User: What is the target, and where does the binder sit?

Expert: It is an ADP-ribose pyrophosphatase from Rubrobacteraceae. A helical minibinder lies across its strands and neighbouring loops. All structures and outcomes here are computed, and none is measured in an experiment.

User: Here is the target: MEYLYRSPWCSFRVDGVRLPDGVEIDYGVLESAGFAAVVPVTDEGKVVLVRQWRQPAGDFTLELPGGGLEGGEDPREAARRELLEETGYRAEDLSYLTLVHTSPGRSTETCHLFRCRAVRDRVGPRPEPTEFVSVVEMPLAEAVGEAFSGGITAATTVLGLLAVSTR

And the starting binder: SEFEEEMAEASDRYEETEDAQMRDQIKVLRKKKKEMEKIPEGNKEAREKIQKEMDGHVMNYMEDLKETFEFFMKDVREIEAEDKKKNQ

Computed backbone of the complex, before any changes:
């Protein structure tokens, strides 16, 4: 195992892998602390999503609020922080849904997936929409429908919506 | 079947592309690591320049992986759509 690159947010290493036939290959691995995402549902039964422009797709996407873990941060606190910063909602009754590897063939990255009751924060800052990023609220059933129909395509977002809809 | 053959071909193209991207990233970062090792630790400006170049290469690699996956998913959806037409 050899590290070729290190930064505060990720590393790249090469593992020596011996195949059954005795051939050794180099296998590159991205190392990441991971991130947290939350399925925030309001008392009115609406899920709170982030709509943002994705240049490679040339289109807007709908994603769960979330982001990278900071300096050994507890994933629960990351979920609360990212929800507040991105949407202006506080997380109440935050509970763990699952953990997934987001790219297990290439990375150690994991997503800690939560659900919560979303409550507007009347004291803290409210994020302002831009032409590239805004907050969208829709009935949970509608969001689940978008996940099935291909209207929502981010993998962790689809997983979170389906997990909440079946519990 | 034709569906299974097309899916296997799409999967093979995806895996070959991704593997080539990984091998290229290894090569590029090894080269930059060797360049960094030739620079005295006290020369922070020169080391930081190489670090920024490596940051860029890793960011590009992450974007390449995402783009390659998106092309693969497009191929899969097209194959599935054509198969549904033939079964109607």
């Amino acid at each position: 195992m050899e590290y070729l690159y290190r930064s505060p947010w990720c590393s790249f290493r090469v593992d020596g892998v011996r195949l059954p036939d005795g051939v050794e290959i180099d296998y590159g691995v991205l190392e990441s602390a991971g991130f947290a995402a939350v399925v925030p549902v309001t008392d009115e039964g609406k899920v709170v999503l982030v709509r943002q422009w994705r240049q490679p797709a040339g289109d807007f996407t709908l994603e769960l609020p979330g982001g990278g873990l900071e300096g050994g941060e507890d994933p629960r606190e990351a979920a609360r922080r990212e929800l507040l910063e991105e949407t202006g909602y506080r997380a109440e009754d935050l509970s763990y849904l699952t953990l997934v590897h987001t790219s297990p063939g290439r990375s150690t990255e994991t997503c800690h997936l939560f659900r919560c009751r979303a409550v507007r924060d009347r004291v803290g800052p409210r994020p302002e929409p831009t032409e590239f990023v805004s907050v969208v609220e829709m009935p949970l059933a509608e969001a689940v429908g978008e996940a099935f129909s291909g209207g929502i395509t981010a993998a962790t977002t689809v997983l979170g919506l389906l997990a909440v809809s079946t519990r | 079947s034709e569906f299974e053959e097309e899916m296997a071909e799409a999967s093979d193209r995806y895996e070959e592309t991704e593997d080539a991207q990984m091998r290229d990233q290894i090569k590029v970062l090894r080269k930059k690591k060797k360049e960094m090792e030739k620079i005295p630790e006290g020369n922070k400006e020169a080391r930081e320049k190489i670090q920024k170049e490596m940051d860029g290469h890793v960011m590009n690699y992450m974007e390449d992986l995402k783009e390659t996956f998106e092309f693969f998913m497009k191929d899969v959806r097209e194959i599935e759509a054509e198969d549904k037409k033939k079964n109607q």

What touches what?

Expert: The binder's first helix covers target Leu4 and Phe12 and forms salt bridges with Glu2, Asp26 and Arg106. Its second helix rests on target Tyr5 and Leu30.

User: The first step changes the binder's aspartate 19 to alanine and arginine 30 to leucine. How does that variant compare with the start?

Expert: It is predicted to bind less well. Leu30 keeps the packing on target Leu4 but cannot replace the arginine's salt bridges to Glu2 and Asp26, the likely cost. Position 19 only grazes the target either way.

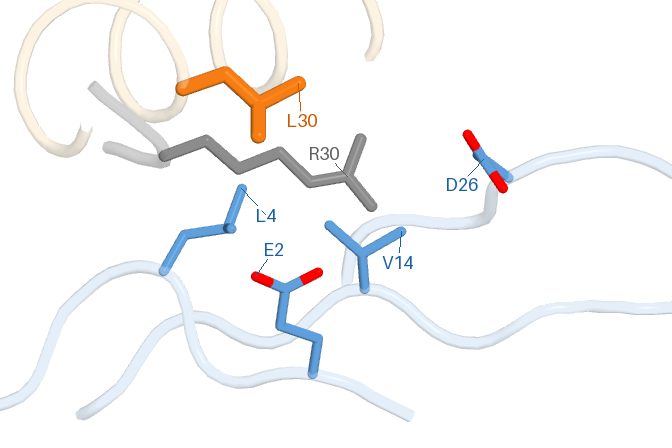
Arginine 30 to leucine near target Glu2, Leu4 and Asp26, with the old side chain gray, the new orange and target residues blue. The close-ups each come from a single predicted structure, whose polar contacts are dashed; the text counts only contacts that most of the models share.

User: Would you expect glutamine 25 to leucine and glutamate 70 to methionine to help?

Expert: No, predicted engagement seems unaffected. Leu25 lies on target Phe12 as the glutamine does, and Met70 picks up target Ala57. The start remains the working design.

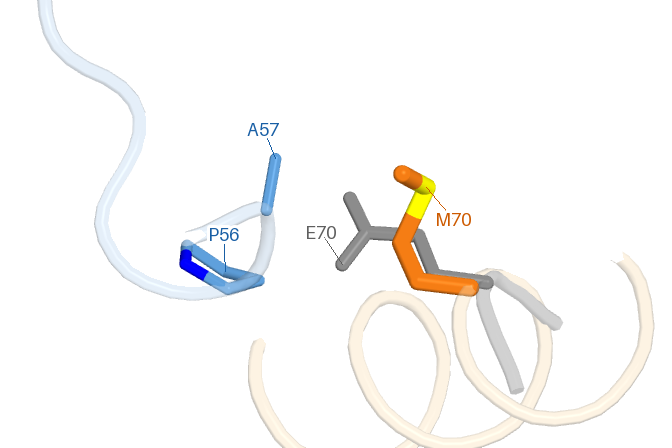
Glutamate 70 to methionine near target Pro56 and Ala57.

User: Is valine 58 to phenylalanine, with tyrosine 61 to tryptophan and leucine 65 to aspartate, an improvement?

Expert: No, a large predicted step backward. The original residues pack against target Tyr5, Phe12, Leu30 and Arg106. The variant cannot be placed reliably, so crowding or a buried charge is only a guess.

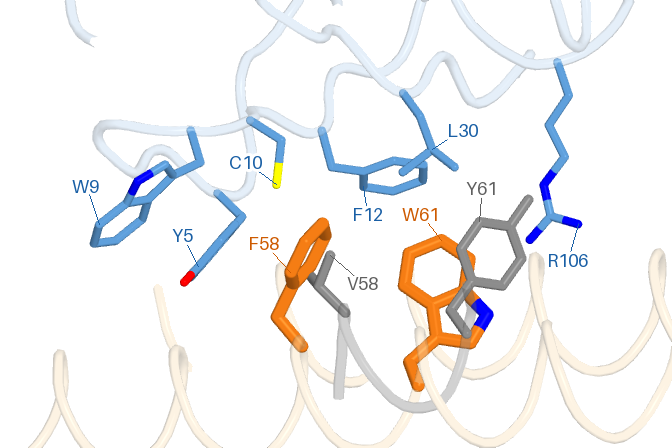
Valine 58 to phenylalanine and tyrosine 61 to tryptophan near target Tyr5, Phe12 and Leu30.

User: What happens to affinity with glutamate 18 to aspartate, tyrosine 61 to glutamate and methionine 62 to tryptophan?

Expert: Predicted affinity falls. Asp18 still pairs with target Arg106, and Trp62 adds target Ser103 and Ser107. Glu61, however, abandons target Phe12 and Leu30, a greasy patch that probably suits a ring better than a charge.

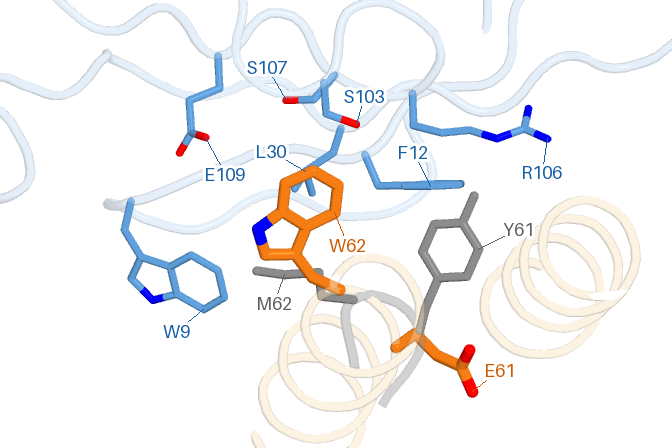
Methionine 62 to tryptophan and tyrosine 61 to glutamate near target Phe12, Leu30 and Ser107.

User: Would glutamate 18 to leucine and methionine 62 to lysine hurt the grip?

Expert: No, they are predicted to improve it, and this becomes the working design. Lys62 keeps the methionine's packing on target Leu30, while its charged tip reaches target Glu109. That may outweigh position 18's lost salt bridge to target Arg106, though neither change is isolated.

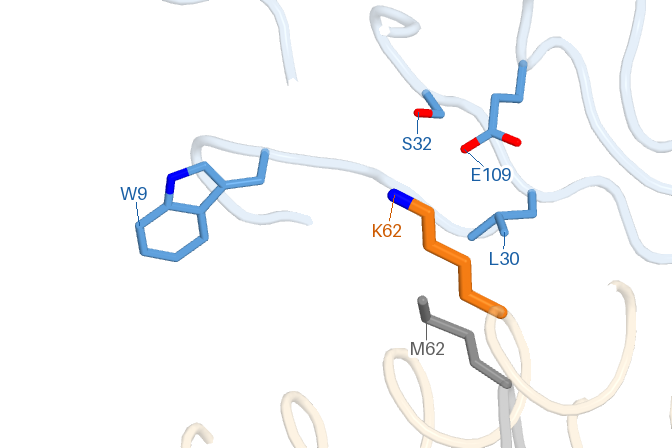
Methionine 62 to lysine near target Leu30 and Glu109.

User: Sort glutamate 15 to glutamine plus arginine 30 to tyrosine: stronger, weaker or no change?

Expert: A weaker binder, as modelled. Position 15 hardly meets the target before or after. Tyr30 covers target Leu4 but loses both salt bridges, again suggesting that this acidic spot favors a positive charge.

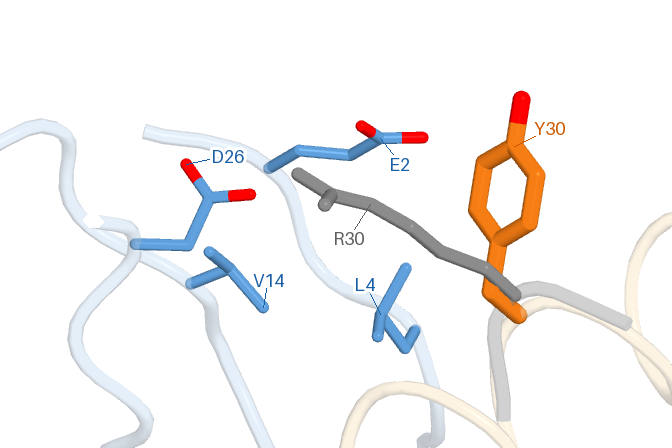
Arginine 30 to tyrosine near target Glu2, Leu4 and Asp26.

User: Better or worse with glutamine 51 to arginine, glutamate 67 to valine and glutamate 70 to methionine?

Expert: Better; predicted binding improves, and all three are carried forward. Position 51 loses a hydrogen bond to the target backbone. Val67 settles on target Pro56 and Ala57, where the glutamate only brushes Pro56. Met70 trades a backbone hydrogen bond for packing on target Thr61, Thr153 and Ala154, and binder Glu63 now pairs with target Arg54. Added nonpolar contact plausibly helps, but Met70 brings no gain in its earlier pairing, so it cannot take sole credit.

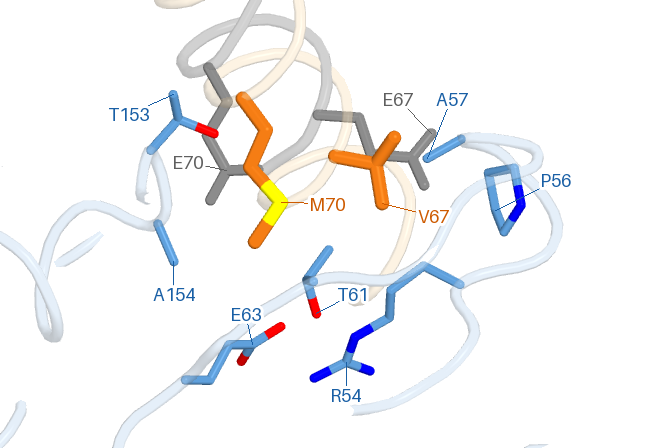
Glutamate 70 to methionine and glutamate 67 to valine near target Pro56, Ala57 and Thr153.

User: Should glutamate 63 to serine, lysine 66 to arginine and valine 67 to histidine help?

Expert: No, they are expected to hinder engagement. Ser63 loses the salt bridge to target Arg54. Arg66 stays near that like charge while losing the lysine's pairing with the target's own Glu63, and His67 leaves target Ala57. Any of these could matter.

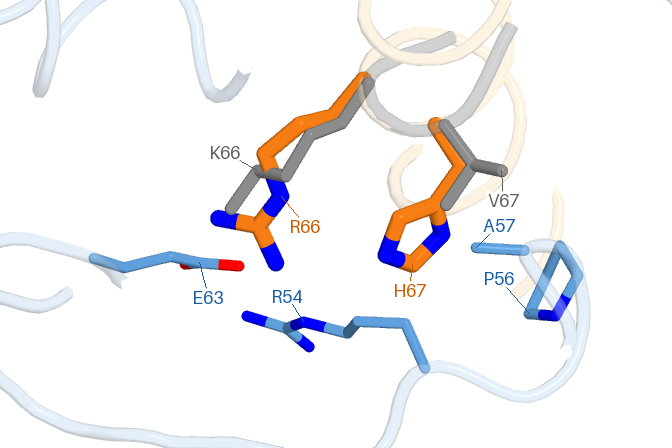
Valine 67 to histidine and lysine 66 to arginine near target Arg54, Pro56 and Glu63.

User: Do isoleucine 50 to valine and methionine 73 to isoleucine improve on the working design?

Expert: No, the prediction is roughly equal. Position 50 makes no lasting target contact, and either nonpolar residue at 73 rests on target Thr153. Neither change is kept.

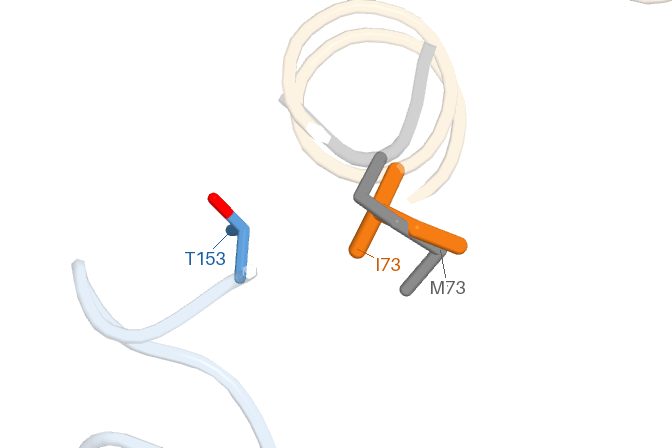
Methionine 73 to isoleucine near target Thr153.

User: How does affinity respond to methionine 22 to glutamate and arginine 77 to alanine?

Expert: Predicted affinity falls sharply. Arg77 hydrogen bonds to the backbone of target Glu146, Ala147, Gly150 and Ile152, which alanine's methyl group cannot do. Glu22 keeps target Tyr27 but loses Gly28, so both helices give up contact.

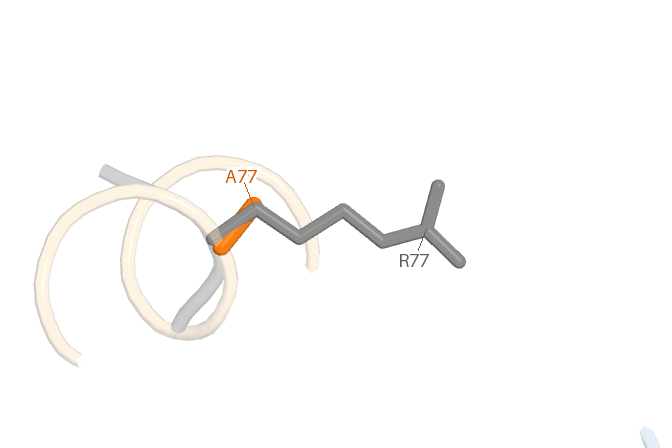
Arginine 77 to alanine, with the old binder laid onto the new pose and no target residue near enough to draw.

User: Would leucine 29 to phenylalanine and lysine 62 to arginine weaken the hold?

Expert: No, modelled binding holds steady. Phe29 adds target Tyr5 to Leu4 and Phe12. Arg62 adds target Phe35 and a salt bridge to Glu109, which the lysine no longer makes in the working design. Binder Arg30 loses target Glu2, perhaps offsetting those gains.

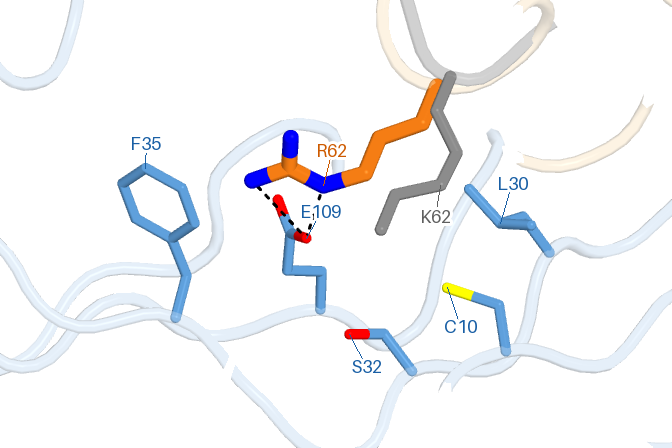
Lysine 62 to arginine near target Leu30, Phe35 and Glu109.

User: Stronger, weaker or unchanged with leucine 18 to glycine, arginine 30 to tyrosine and valine 67 to asparagine?

Expert: Predicted weaker. Tyr30 again forfeits the salt bridges to target Glu2 and Asp26, and Asn67 loses target Ala57. Position 18 stays marginal, though glycine may loosen the helix.

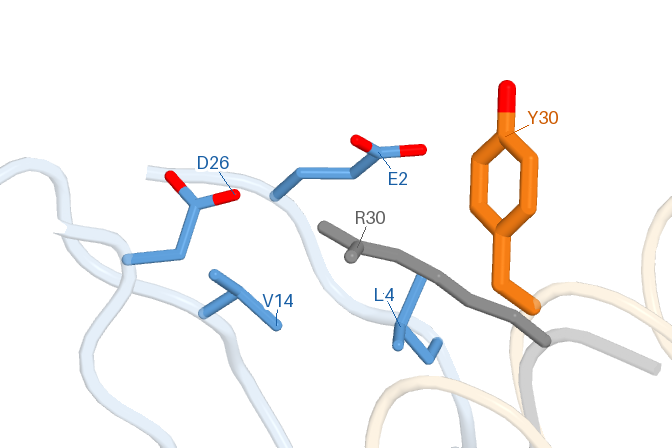
Arginine 30 to tyrosine beside target Glu2, Leu4 and Asp26.

User: How does the binder fare with leucine 18 to isoleucine, glutamine 25 to asparagine and glutamate 63 to glutamine?

Expert: Worse; predicted binding drops. Ile18 gains packing on target Arg106, and Asn25 stays on target Phe12. Gln63 gives up both the salt bridge to target Arg54 and packing on Pro56, a possible cause.

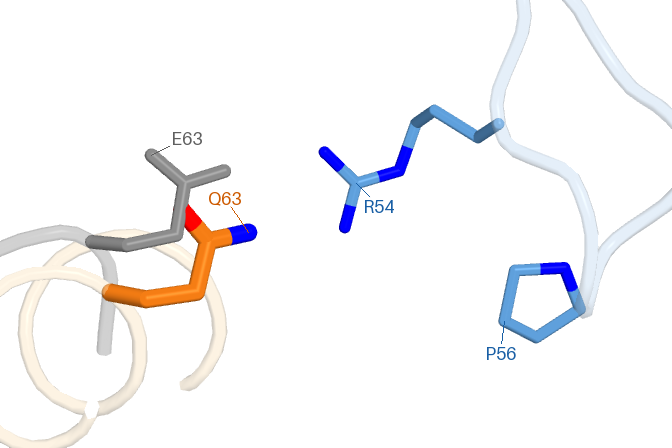
Glutamate 63 to glutamine near target Arg54 and Pro56.

User: Would you expect help from isoleucine 26 to methionine and arginine 77 to alanine?

Expert: No, they should hinder predicted engagement. Met26 preserves the contacts with target Phe12, Val14, Asp26 and Gly28, so suspicion falls on Ala77 and its missing backbone hydrogen bonds.

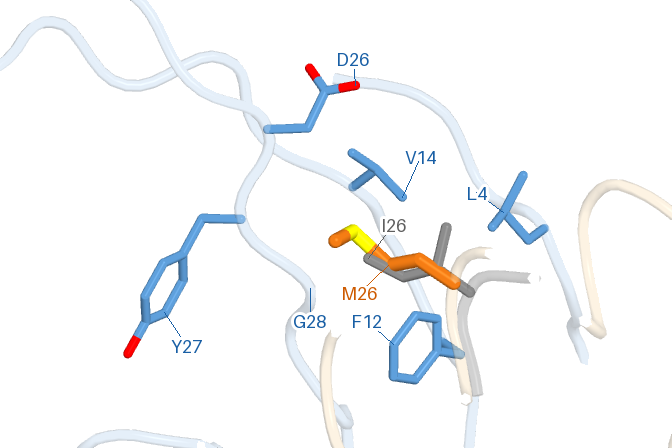
Isoleucine 26 to methionine near target Phe12, Val14, Asp26 and Gly28.

User: Is glutamate 63 to isoleucine with aspartate 64 to glutamate an improvement?

Expert: No, computed binding is roughly equal. The salt bridge to target Arg54 goes, but Ile63 stays on target Pro56 and the longer Glu64 joins it. That bridge seems dispensable if position 63 keeps its packing, which serine and glutamine fail to do.

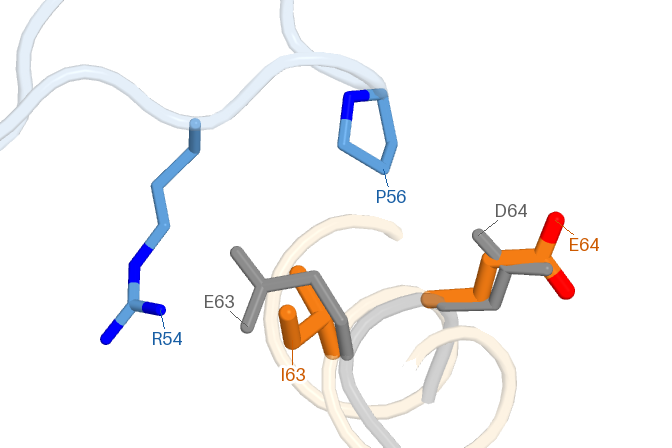
Glutamate 63 to isoleucine and aspartate 64 to glutamate near target Arg54 and Pro56.

User: What do aspartate 19 to glutamate, methionine 54 to isoleucine and aspartate 55 to tyrosine do to affinity?

Expert: Predicted affinity holds steady. Glu19 preserves the salt bridge that Asp19 now makes with target Arg106. Ile54 and Tyr55 both still cover target Tyr5, and losing the aspartate's hydrogen bond to it brings no evident penalty.

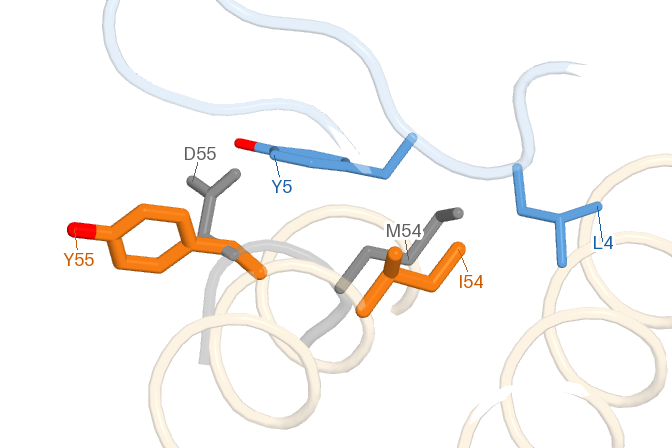
Methionine 54 to isoleucine and aspartate 55 to tyrosine near target Leu4 and Tyr5.

User: Would glutamate 15 to glutamine, leucine 65 to threonine and valine 67 to glutamine hurt the grip?

Expert: Yes, predicted binding weakens greatly. Target Arg106 loses both its salt bridge with Glu15, present in the working design, and its packing against Leu65. Gln67 shifts from target Ala57 toward Arg54. The blame cannot be divided among them.

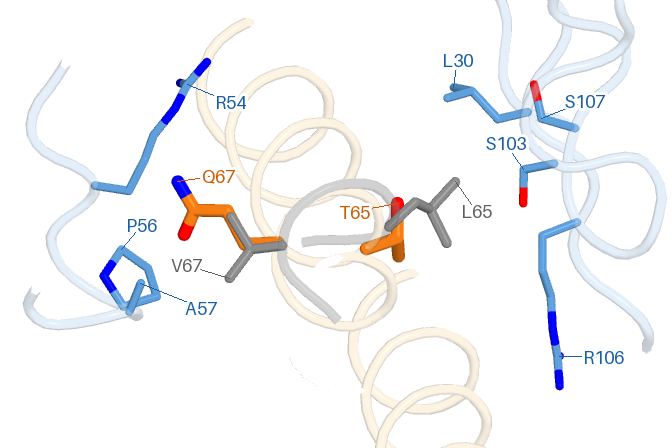
Valine 67 to glutamine and leucine 65 to threonine near target Pro56, Ala57 and Arg106.

User: Where do aspartate 19 to tyrosine and tyrosine 61 to lysine fall: stronger, weaker or no change?

Expert: The prediction is a much weaker binder. Tyr19 drops the salt bridge to target Arg106, and Lys61 leaves target Phe12 and Leu30. Like glutamate earlier, lysine seems ill suited to that nonpolar patch.

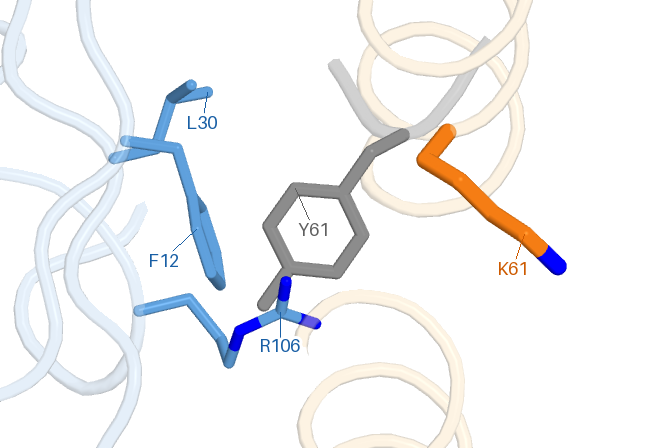
Tyrosine 61 to lysine near target Phe12, Leu30 and Arg106.

User: Which design is best overall?

Expert: The one carrying Leu18, Arg51, Lys62, Val67 and Met70. It is predicted to bind far better than the start, with a confidently modelled interface.

Its sequence is: SEFEEEMAEASDRYEETLDAQMRDQIKVLRKKKKEMEKIPEGNKEAREKIRKEMDGHVMNYKEDLKVTFMFFMKDVREIEAEDKKKNQ

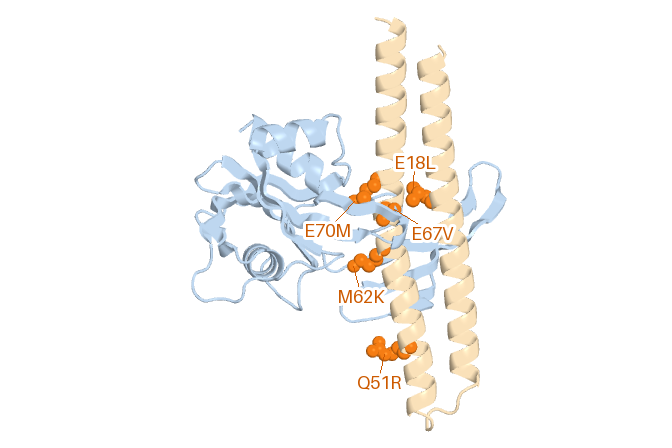
The whole final complex, with the target pale blue, the binder pale orange and side chains that differ from the start as orange spheres.

User: So what does this target want from a binder?

Expert: The predictions favor arginine at binder position 30, facing target Glu2 and Asp26, and at 77, bonding to the target backbone from Glu146 to Ile152. They favor Tyr61 on target Phe12 and Leu30, and Leu65 with acids at 15 and 19 around target Arg106. Nonpolar Val67 and Met70 suit the target's Pro56, Ala57 and Thr153 region, a long basic residue suits 62, and 63 seems to need a side chain that packs on Pro56. Positions 29, 54, 55 and 73 appear more forgiving.

Since the changes come in groups, each assignment is an inference. The predictions argue against removing either arginine, putting a charge at 61, placing polar residues at 65 or 67, and enlarging 58 and 61 together.